Single-residue edits to a minibinder against a Streptomyces copper-transporting ATPase

The target, possibly a single domain of the ATPase, had the sequence: MVQVYGLKGTSRAHFVQAVSCELKSLPGVGDLQAGLPSGKVTVNSEQPLDRAAVAAAVDEGGYELLGGEAQ

The starting design, a 94-residue minibinder, had the sequence: SYLRFSLEPLSDDDFMLIFFVPDGESLLEKFLKKVGIKKSDYKAEEGEKKDGYTIYTLFISEKVRDKIDDFLNENEATVTVDKDNNVFITVDLN

Co-folded model of the target and the binder:
């Protein structure tokens, strides 16, 4: 299944790389792709991700998670 | 033509670029020219040959990294983390 998240405040590739690695570490995540400069992250996962866990991973990277996702 | 690379911080002002360039293509030279990166802006290791591609490693300053970030944003680059945890940036040079 596909989940889409928005990241606030990023325009630098190595920061997006770091946050993407944090998101990949969440249970059930297969692969993901983030767009620049949009900050739109598309995540392929086996099951729906816990939004609190996603927000924590994004915050660990120094960013803020924007509003909800569409499928 | 898509250029694939990764960008790794080594320190506050030192960054490492690792490019994956298909053989027979001048994608690295084209990228450097389009971004405006001169030979004096980086140090390079000799390219490592693989089946069908060559790996180039470049060392740059934060100022040069900023030019690359601007280019990536202007050209709608993407960051991928695949199933095997390979992390890379892709940008279309045309």
């Amino acid at each position: 299944m596909v989940q889409v998240y928005g990241l606030k405040g990023t325009s630098r590739a190595h920061f997006v790389q770091a946050v993407s690695c944090e998101l990949k570490s969440l249970p059930g995540v297969g692969d993901l792709q983030a767009g620049l400069p949009s900050g739109k992250v598309t995540v392929n996962s086996e099951q729906p991700l816990d939004r609190a866990a996603v927000a924590a991973a994004v915050d660990e990277g120094g960013y803020e998670l924007l509003g909800g996702e569409a499928q | 033509s898509y250029l694939r690379f990764s960008l790794e911080p080594l320190s506050d002002d030192d960054f490492m670029l690792i490019f994956f360039v298909p053989d027979g293509e001048s994608l690295l030279e084209k990228f450097l020219k389009k971004v405006g990166i001169k030979k004096s802006d980086y140090k390079a290791e000799e390219g490592e040959k693989k089946d069908g591609y060559t790996i180039y490693t470049l060392f740059i300053s934060e100022k040069v990294r900023d030019k690359i970030d601007d280019f990536l944003n202007e050209n709608e680059a993407t960051v991928t983390v695949d199933k095997d945890n390979n992390v890379f940036i892709t940008v279309d040079l045309n």

The site comprised a helical stretch of the target (A13 to K24), a neighbouring strand (G30 to L36) and loop residues S11, R12 and P37. In the starting design, binder A77, V79 and V81 formed backbone hydrogen bonds with target L36, A34 and L32, respectively. Binder strands 1 and 7 lay against the target helix, and binder helix 2 faced target R12 and A13.

All structures and outcomes described here were computed rather than measured. Each edit was made to the current lead, initially the starting design, and was carried forward only where stated.

Trial 1. D84N: predicted binding held steady versus the current lead. Neither aspartate nor asparagine made a persistent contact with the target from this binder loop, which probably explains why the charge was dispensable.

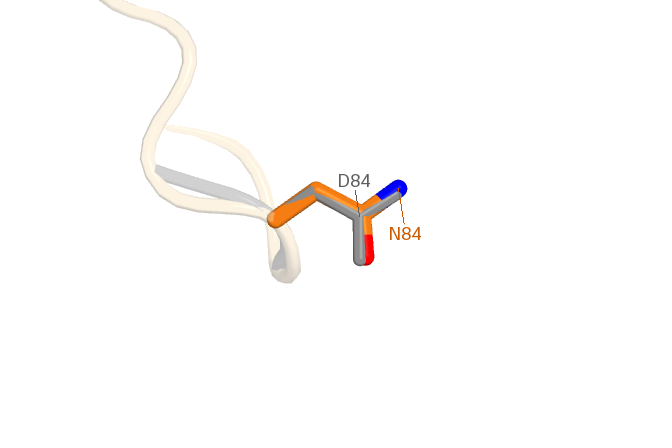
Binder edit D84N, with no target residue near enough to draw; close-ups show the old side chain in gray, the new in orange and target residues in blue. These views use one predicted model apiece and draw its polar contacts as dashes; only those that persist from model to model count as bonds in the text.

Trial 2. Given V87T, the model expected essentially unaltered binding. Threonine, similar in shape to valine, rested against target Q17 and C21 from strand 7 just as valine had, suggesting that this spot tolerated a hydroxyl group. Elsewhere, the salt bridge between binder D66 and target R12 disappeared without evident cost.

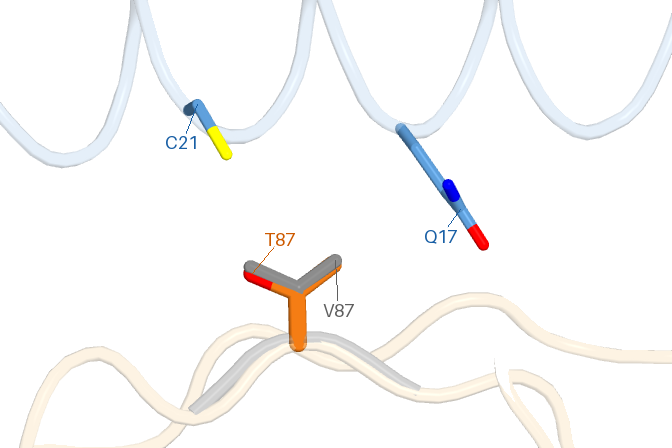
Binder edit V87T beside target Q17 and C21.

Trial 3. When N85Q was applied, predicted binding persisted about unchanged. The longer amide on strand 7 kept the hydrogen bond to target K24 and also lay against that lysine. Binder E8, F15 and D69 gained interactions with target Q17, H14 and R12, respectively, while binder V81 lost touch with target S20 and binder V87 with target Q17. These changes may have offset one another.

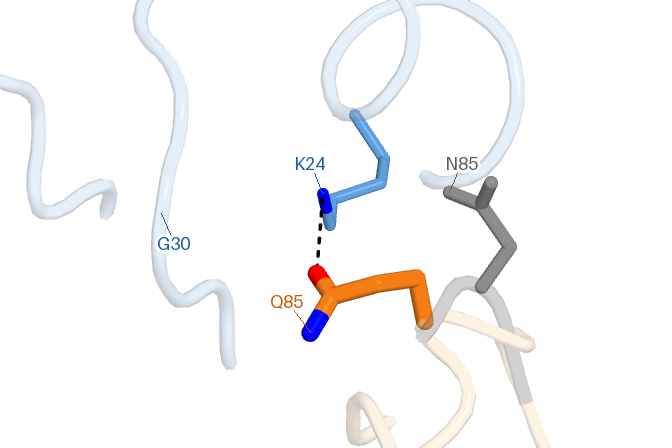
Binder edit N85Q with target K24 and G30.

Trial 4. With D69P in place, predicted binding fell sharply. The aspartate, in binder helix 2, had leaned against target R12 and hydrogen-bonded to the backbone of target A13. The variant could not be placed reliably on the target. Proline lacks the carboxylate and tends to distort helices, and either effect could have contributed.

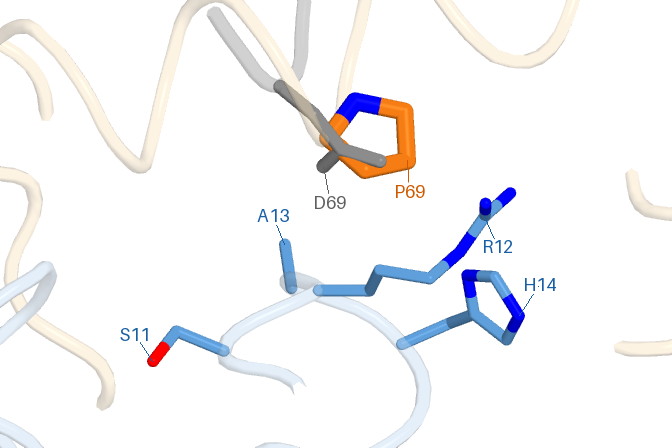
Binder edit D69P near target S11, R12, A13 and H14.

Trial 5. E8D: computed binding stayed comparable to that of the current lead. The glutamate on strand 1 had no lasting contact with the target, and the shorter aspartate only grazed target Q17, consistent with a peripheral position. The salt bridge from binder D66 to target R12 was again lost.

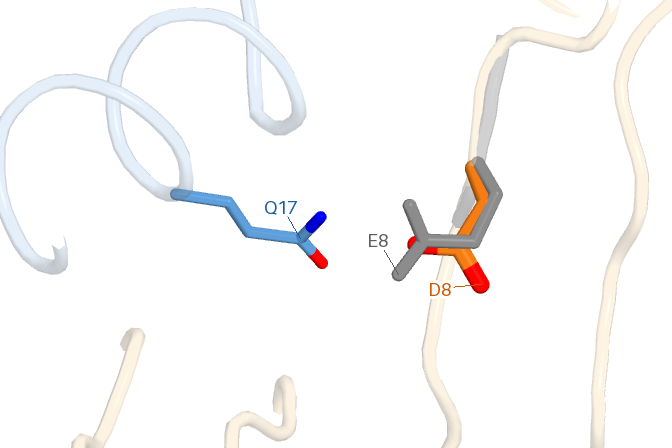
Binder edit E8D beside target Q17.

Trial 6. Given T80S, the model expected diminished binding. Both residues merely brushed target L32 and Q33, but neighbouring binder V81 lost its side-chain contact with L32, and binder D66 its salt bridge to target R12. Threonine favors strand conformations more than serine does, so its methyl group may have helped keep strand 6 aligned with the target strand.

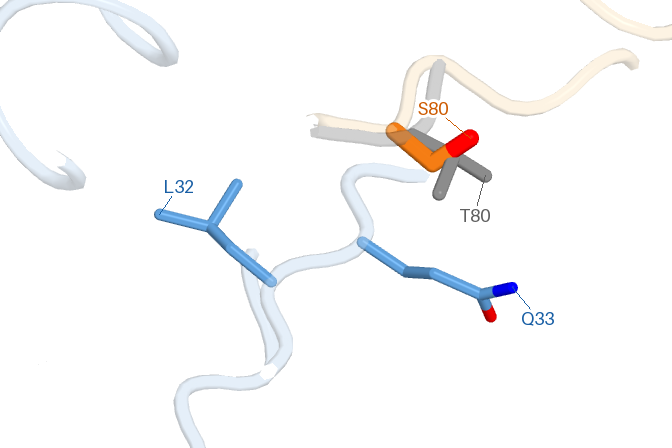
Binder edit T80S opposite target L32 and Q33.

Trial 7. When V79N was applied, predicted binding weakened greatly. Valine, on strand 6, had nestled against target V16 and Q17 while its backbone paired with target A34. No dependable arrangement of the complex emerged with asparagine. A polar side chain with low strand propensity probably suited neither the nonpolar contact nor the backbone pairing.

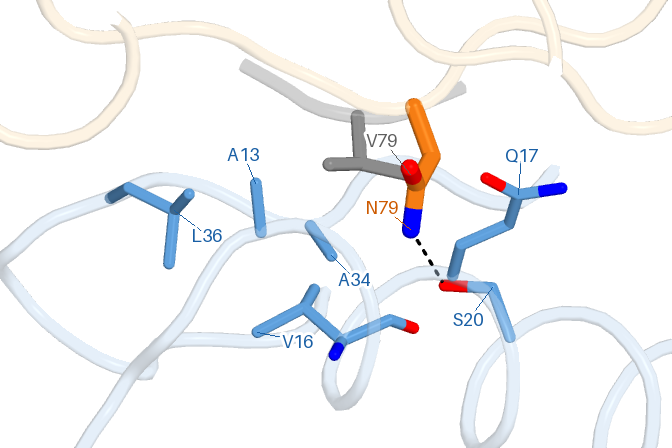
Binder edit V79N among target A13, V16, Q17, S20, A34 and L36.

Trial 8. With F15L in place, predicted binding stayed level. The phenylalanine on binder strand 2 had only skimmed target H14, and leucine made no regular target contact, while binder D69 gained a salt bridge to target R12. The aromatic ring appeared to contribute little in this design.

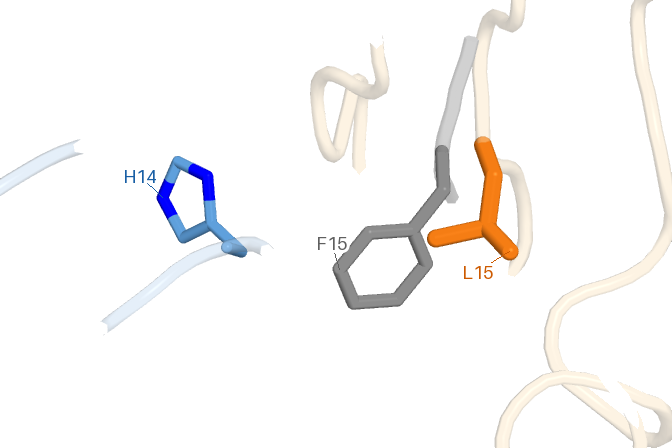
Binder edit F15L near target H14.

Trial 9. D69E: predicted binding improved over the current lead. Where aspartate had touched target R12 and bonded to the A13 backbone, glutamate formed a salt bridge with R12, lay against A13 and H14, and hydrogen-bonded to both the backbone and the side chain of H14. The extra methylene apparently let the carboxylate reach these partners at the start of the target helix, where exposed backbone NH groups commonly attract acids. Binder D70 also replaced D66 as a salt-bridge partner of R12, and binder R65 no longer sat close to that like charge. D69E was carried forward.

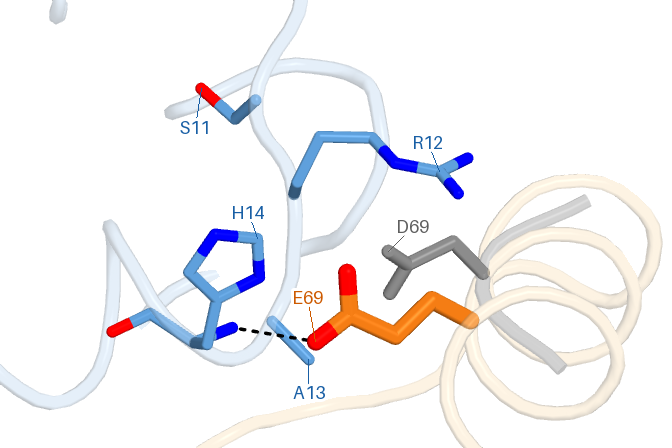
Binder edit D69E with target S11, R12, A13 and H14.

Trial 10. Given D70A, the model expected reduced binding. Alanine lost the salt bridge from helix 2 to target R12 and formed no stable contact in its place. Binder E69 also lost its salt bridge to R12 and its packing against target H14, and binder R65 again approached R12. New contacts from binder E69 and I89 to target A13 evidently did not compensate, suggesting that D70 helped organize the charges around the target arginine.

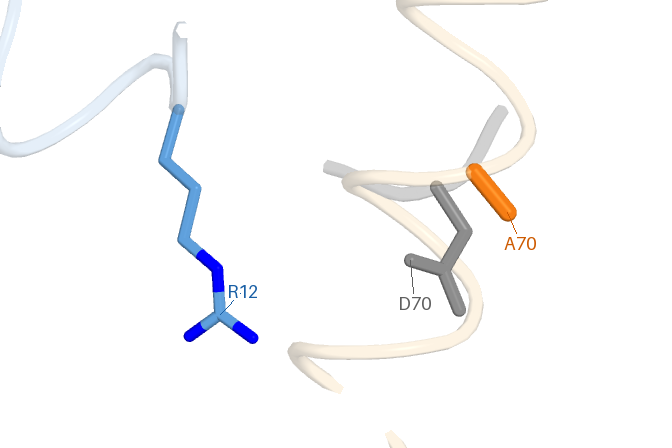
Binder edit D70A beside target R12.

Trial 11. When L72N was applied, predicted binding weakened. Leucine, in helix 2, had lightly touched target A13 and L36, whereas asparagine grazed only L36. Binder V79 gained contact with A13, but binder E69 no longer rested on target H14, and binder N73 lost a hydrogen bond to the backbone of target S11. Leucine may have mattered mainly by positioning its helix.

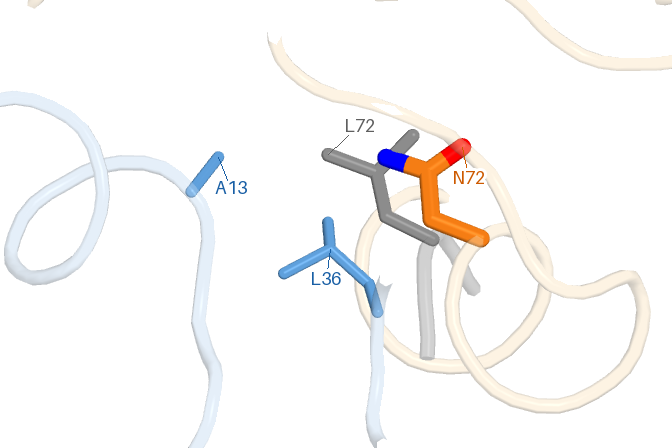
Binder edit L72N near target A13 and L36.

Trial 12. With E69L in place, predicted binding dropped steeply. The complex could not be modelled with confidence. Leucine could supply neither glutamate's salt bridge to target R12 nor its hydrogen bonds to target H14, so nonpolar bulk appeared to be no substitute for the carboxylate.

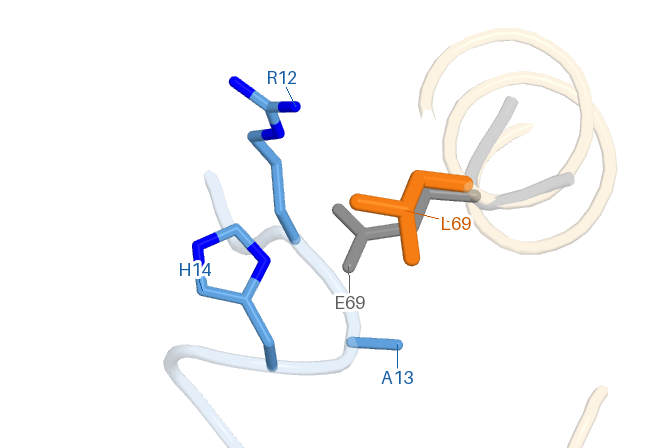
Binder edit E69L with target R12, A13 and H14.

Trial 13. L72I: computed binding deteriorated versus the current lead. Isoleucine sat more firmly against target L36 than leucine had, although the faint contact with target A13 was gone, so the contacts did not readily explain the decline. Both isoleucine and asparagine favor helices less than leucine does, which would fit a structural role for binder L72.

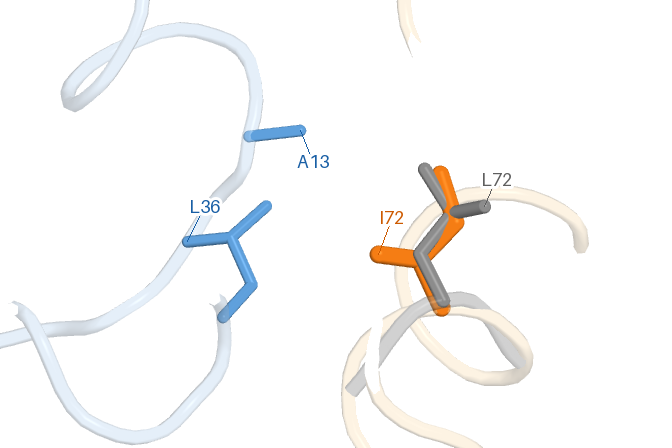
Binder edit L72I near target A13 and L36.

Trial 14. Given I89H, the model expected improved binding. In the current lead, this strand 7 isoleucine made only glancing contact with target A13 and Q17. Histidine settled against A13 and hydrogen-bonded to Q17, its flat, polar ring apparently suiting a methyl group and an amide side by side. Hydrogen bonds also appeared from binder T80 to target Q33 and, through backbone, between binder D66 and target R12. I89H joined D69E in the current lead.

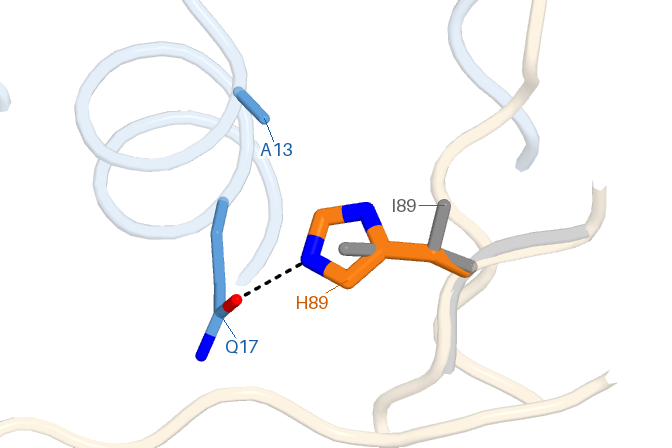
Binder edit I89H beside target A13 and Q17.

Trial 15. When R65Q was applied, predicted binding weakened. Arginine had reached from helix 2 to lie against target H14, while glutamine made no sustained target contact. Binder L7 gained contact with H14, and binder D66 exchanged its backbone hydrogen bond with target R12 for a salt bridge. Binder E69 still touched R12 but lost its salt bridge there and its packing against H14, a disturbance that may account for the decline.

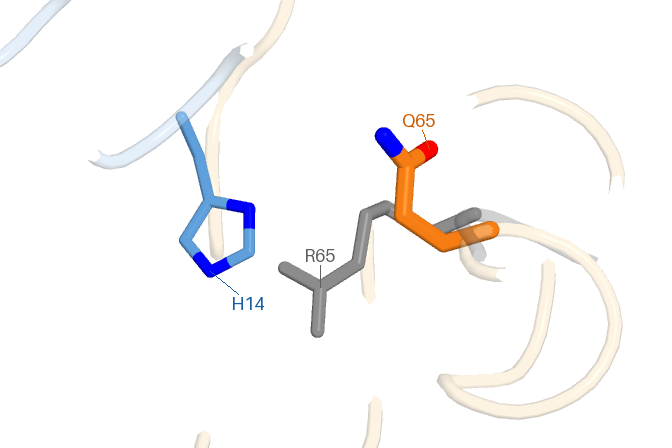
Binder edit R65Q near target H14.

Trial 16. With E69K in place, predicted binding fell heavily. No trustworthy binding mode was found. Lysine reversed the charge that had paired with target R12, and it could not accept a hydrogen bond from the target H14 backbone. Together with the proline and leucine results, this pointed to a need for an acid at binder position 69.

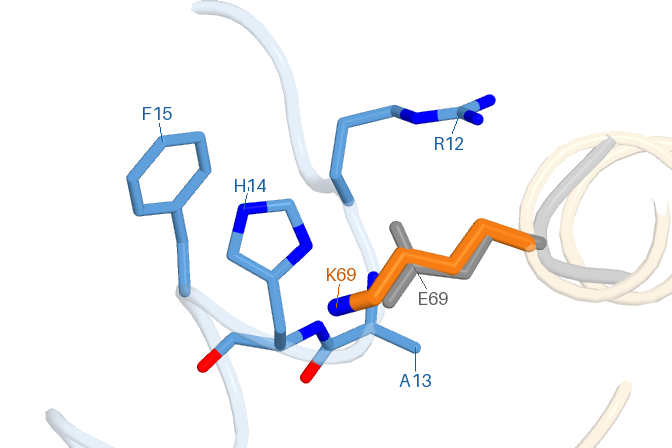
Binder edit E69K, laid onto the earlier design's pose, with target R12, A13, H14 and F15.

Trial 17. L7N: predicted binding was on a par with the current lead. Both residues made the same backbone hydrogen bond from binder strand 1 to target Q17. An interaction made through the main chain would plausibly survive such a change of side chain.

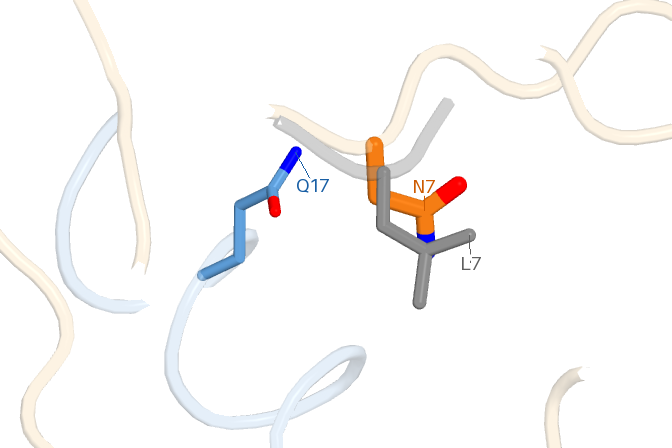
Binder edit L7N beside target Q17.

Trial 18. Given R65M, the model expected stronger binding. Methionine gave up arginine's contact with target H14 and did not steadily engage the target. Binder L7 and F15 came to rest against H14 and binder D66 gained a salt bridge to target R12, while binder V79 lost side-chain contacts with target V16 and L36. Removing a positive charge could not be the whole explanation, because glutamine had done so too. Methionine, unlike glutamine, left the interactions of binder E69 intact, which may have made the difference. R65M was carried forward.

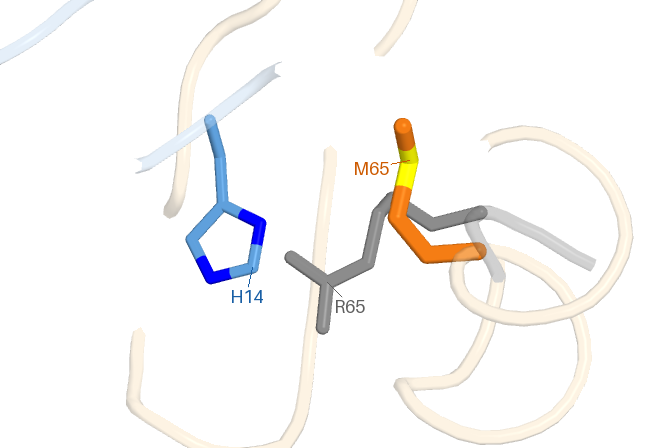
Binder edit R65M near target H14.

The best design overall combined D69E, I89H and R65M. Its interface was modelled with confidence, and its predicted binding was far better than that of the starting design.

Its sequence was: SYLRFSLEPLSDDDFMLIFFVPDGESLLEKFLKKVGIKKSDYKAEEGEKKDGYTIYTLFISEKVMDKIEDFLNENEATVTVDKDNNVFHTVDLN

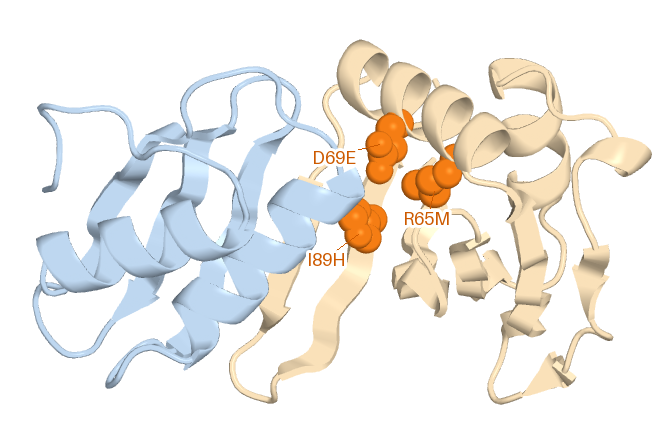
The final complex, with the target in pale blue, the binder in pale orange and side chains differing from the start as orange spheres.

For this target, the predictions favored acidic residues facing target R12 and the start of the adjoining helix. Binder position 69 did best with glutamate, long enough to engage both R12 and H14, supported by binder D70 and accompanied by D66. They also favored an intact binder strand paired with target L32 to L36, with nonpolar V79 and strand-forming T80. Against the target helix, histidine at binder position 89 offered both shape and a hydrogen bond, while valine or threonine served at 87 and either amide at 85. Within binder helix 2, leucine was preferred at 72 and methionine at 65, probably for indirect reasons.

The predictions most strongly disfavored proline, leucine or lysine at binder position 69 and asparagine at 79. Glutamine at 65, alanine at 70, asparagine or isoleucine at 72 and serine at 80 also lowered predicted binding, whereas binder positions 7, 8, 15 and 84 tolerated the substitutions tested.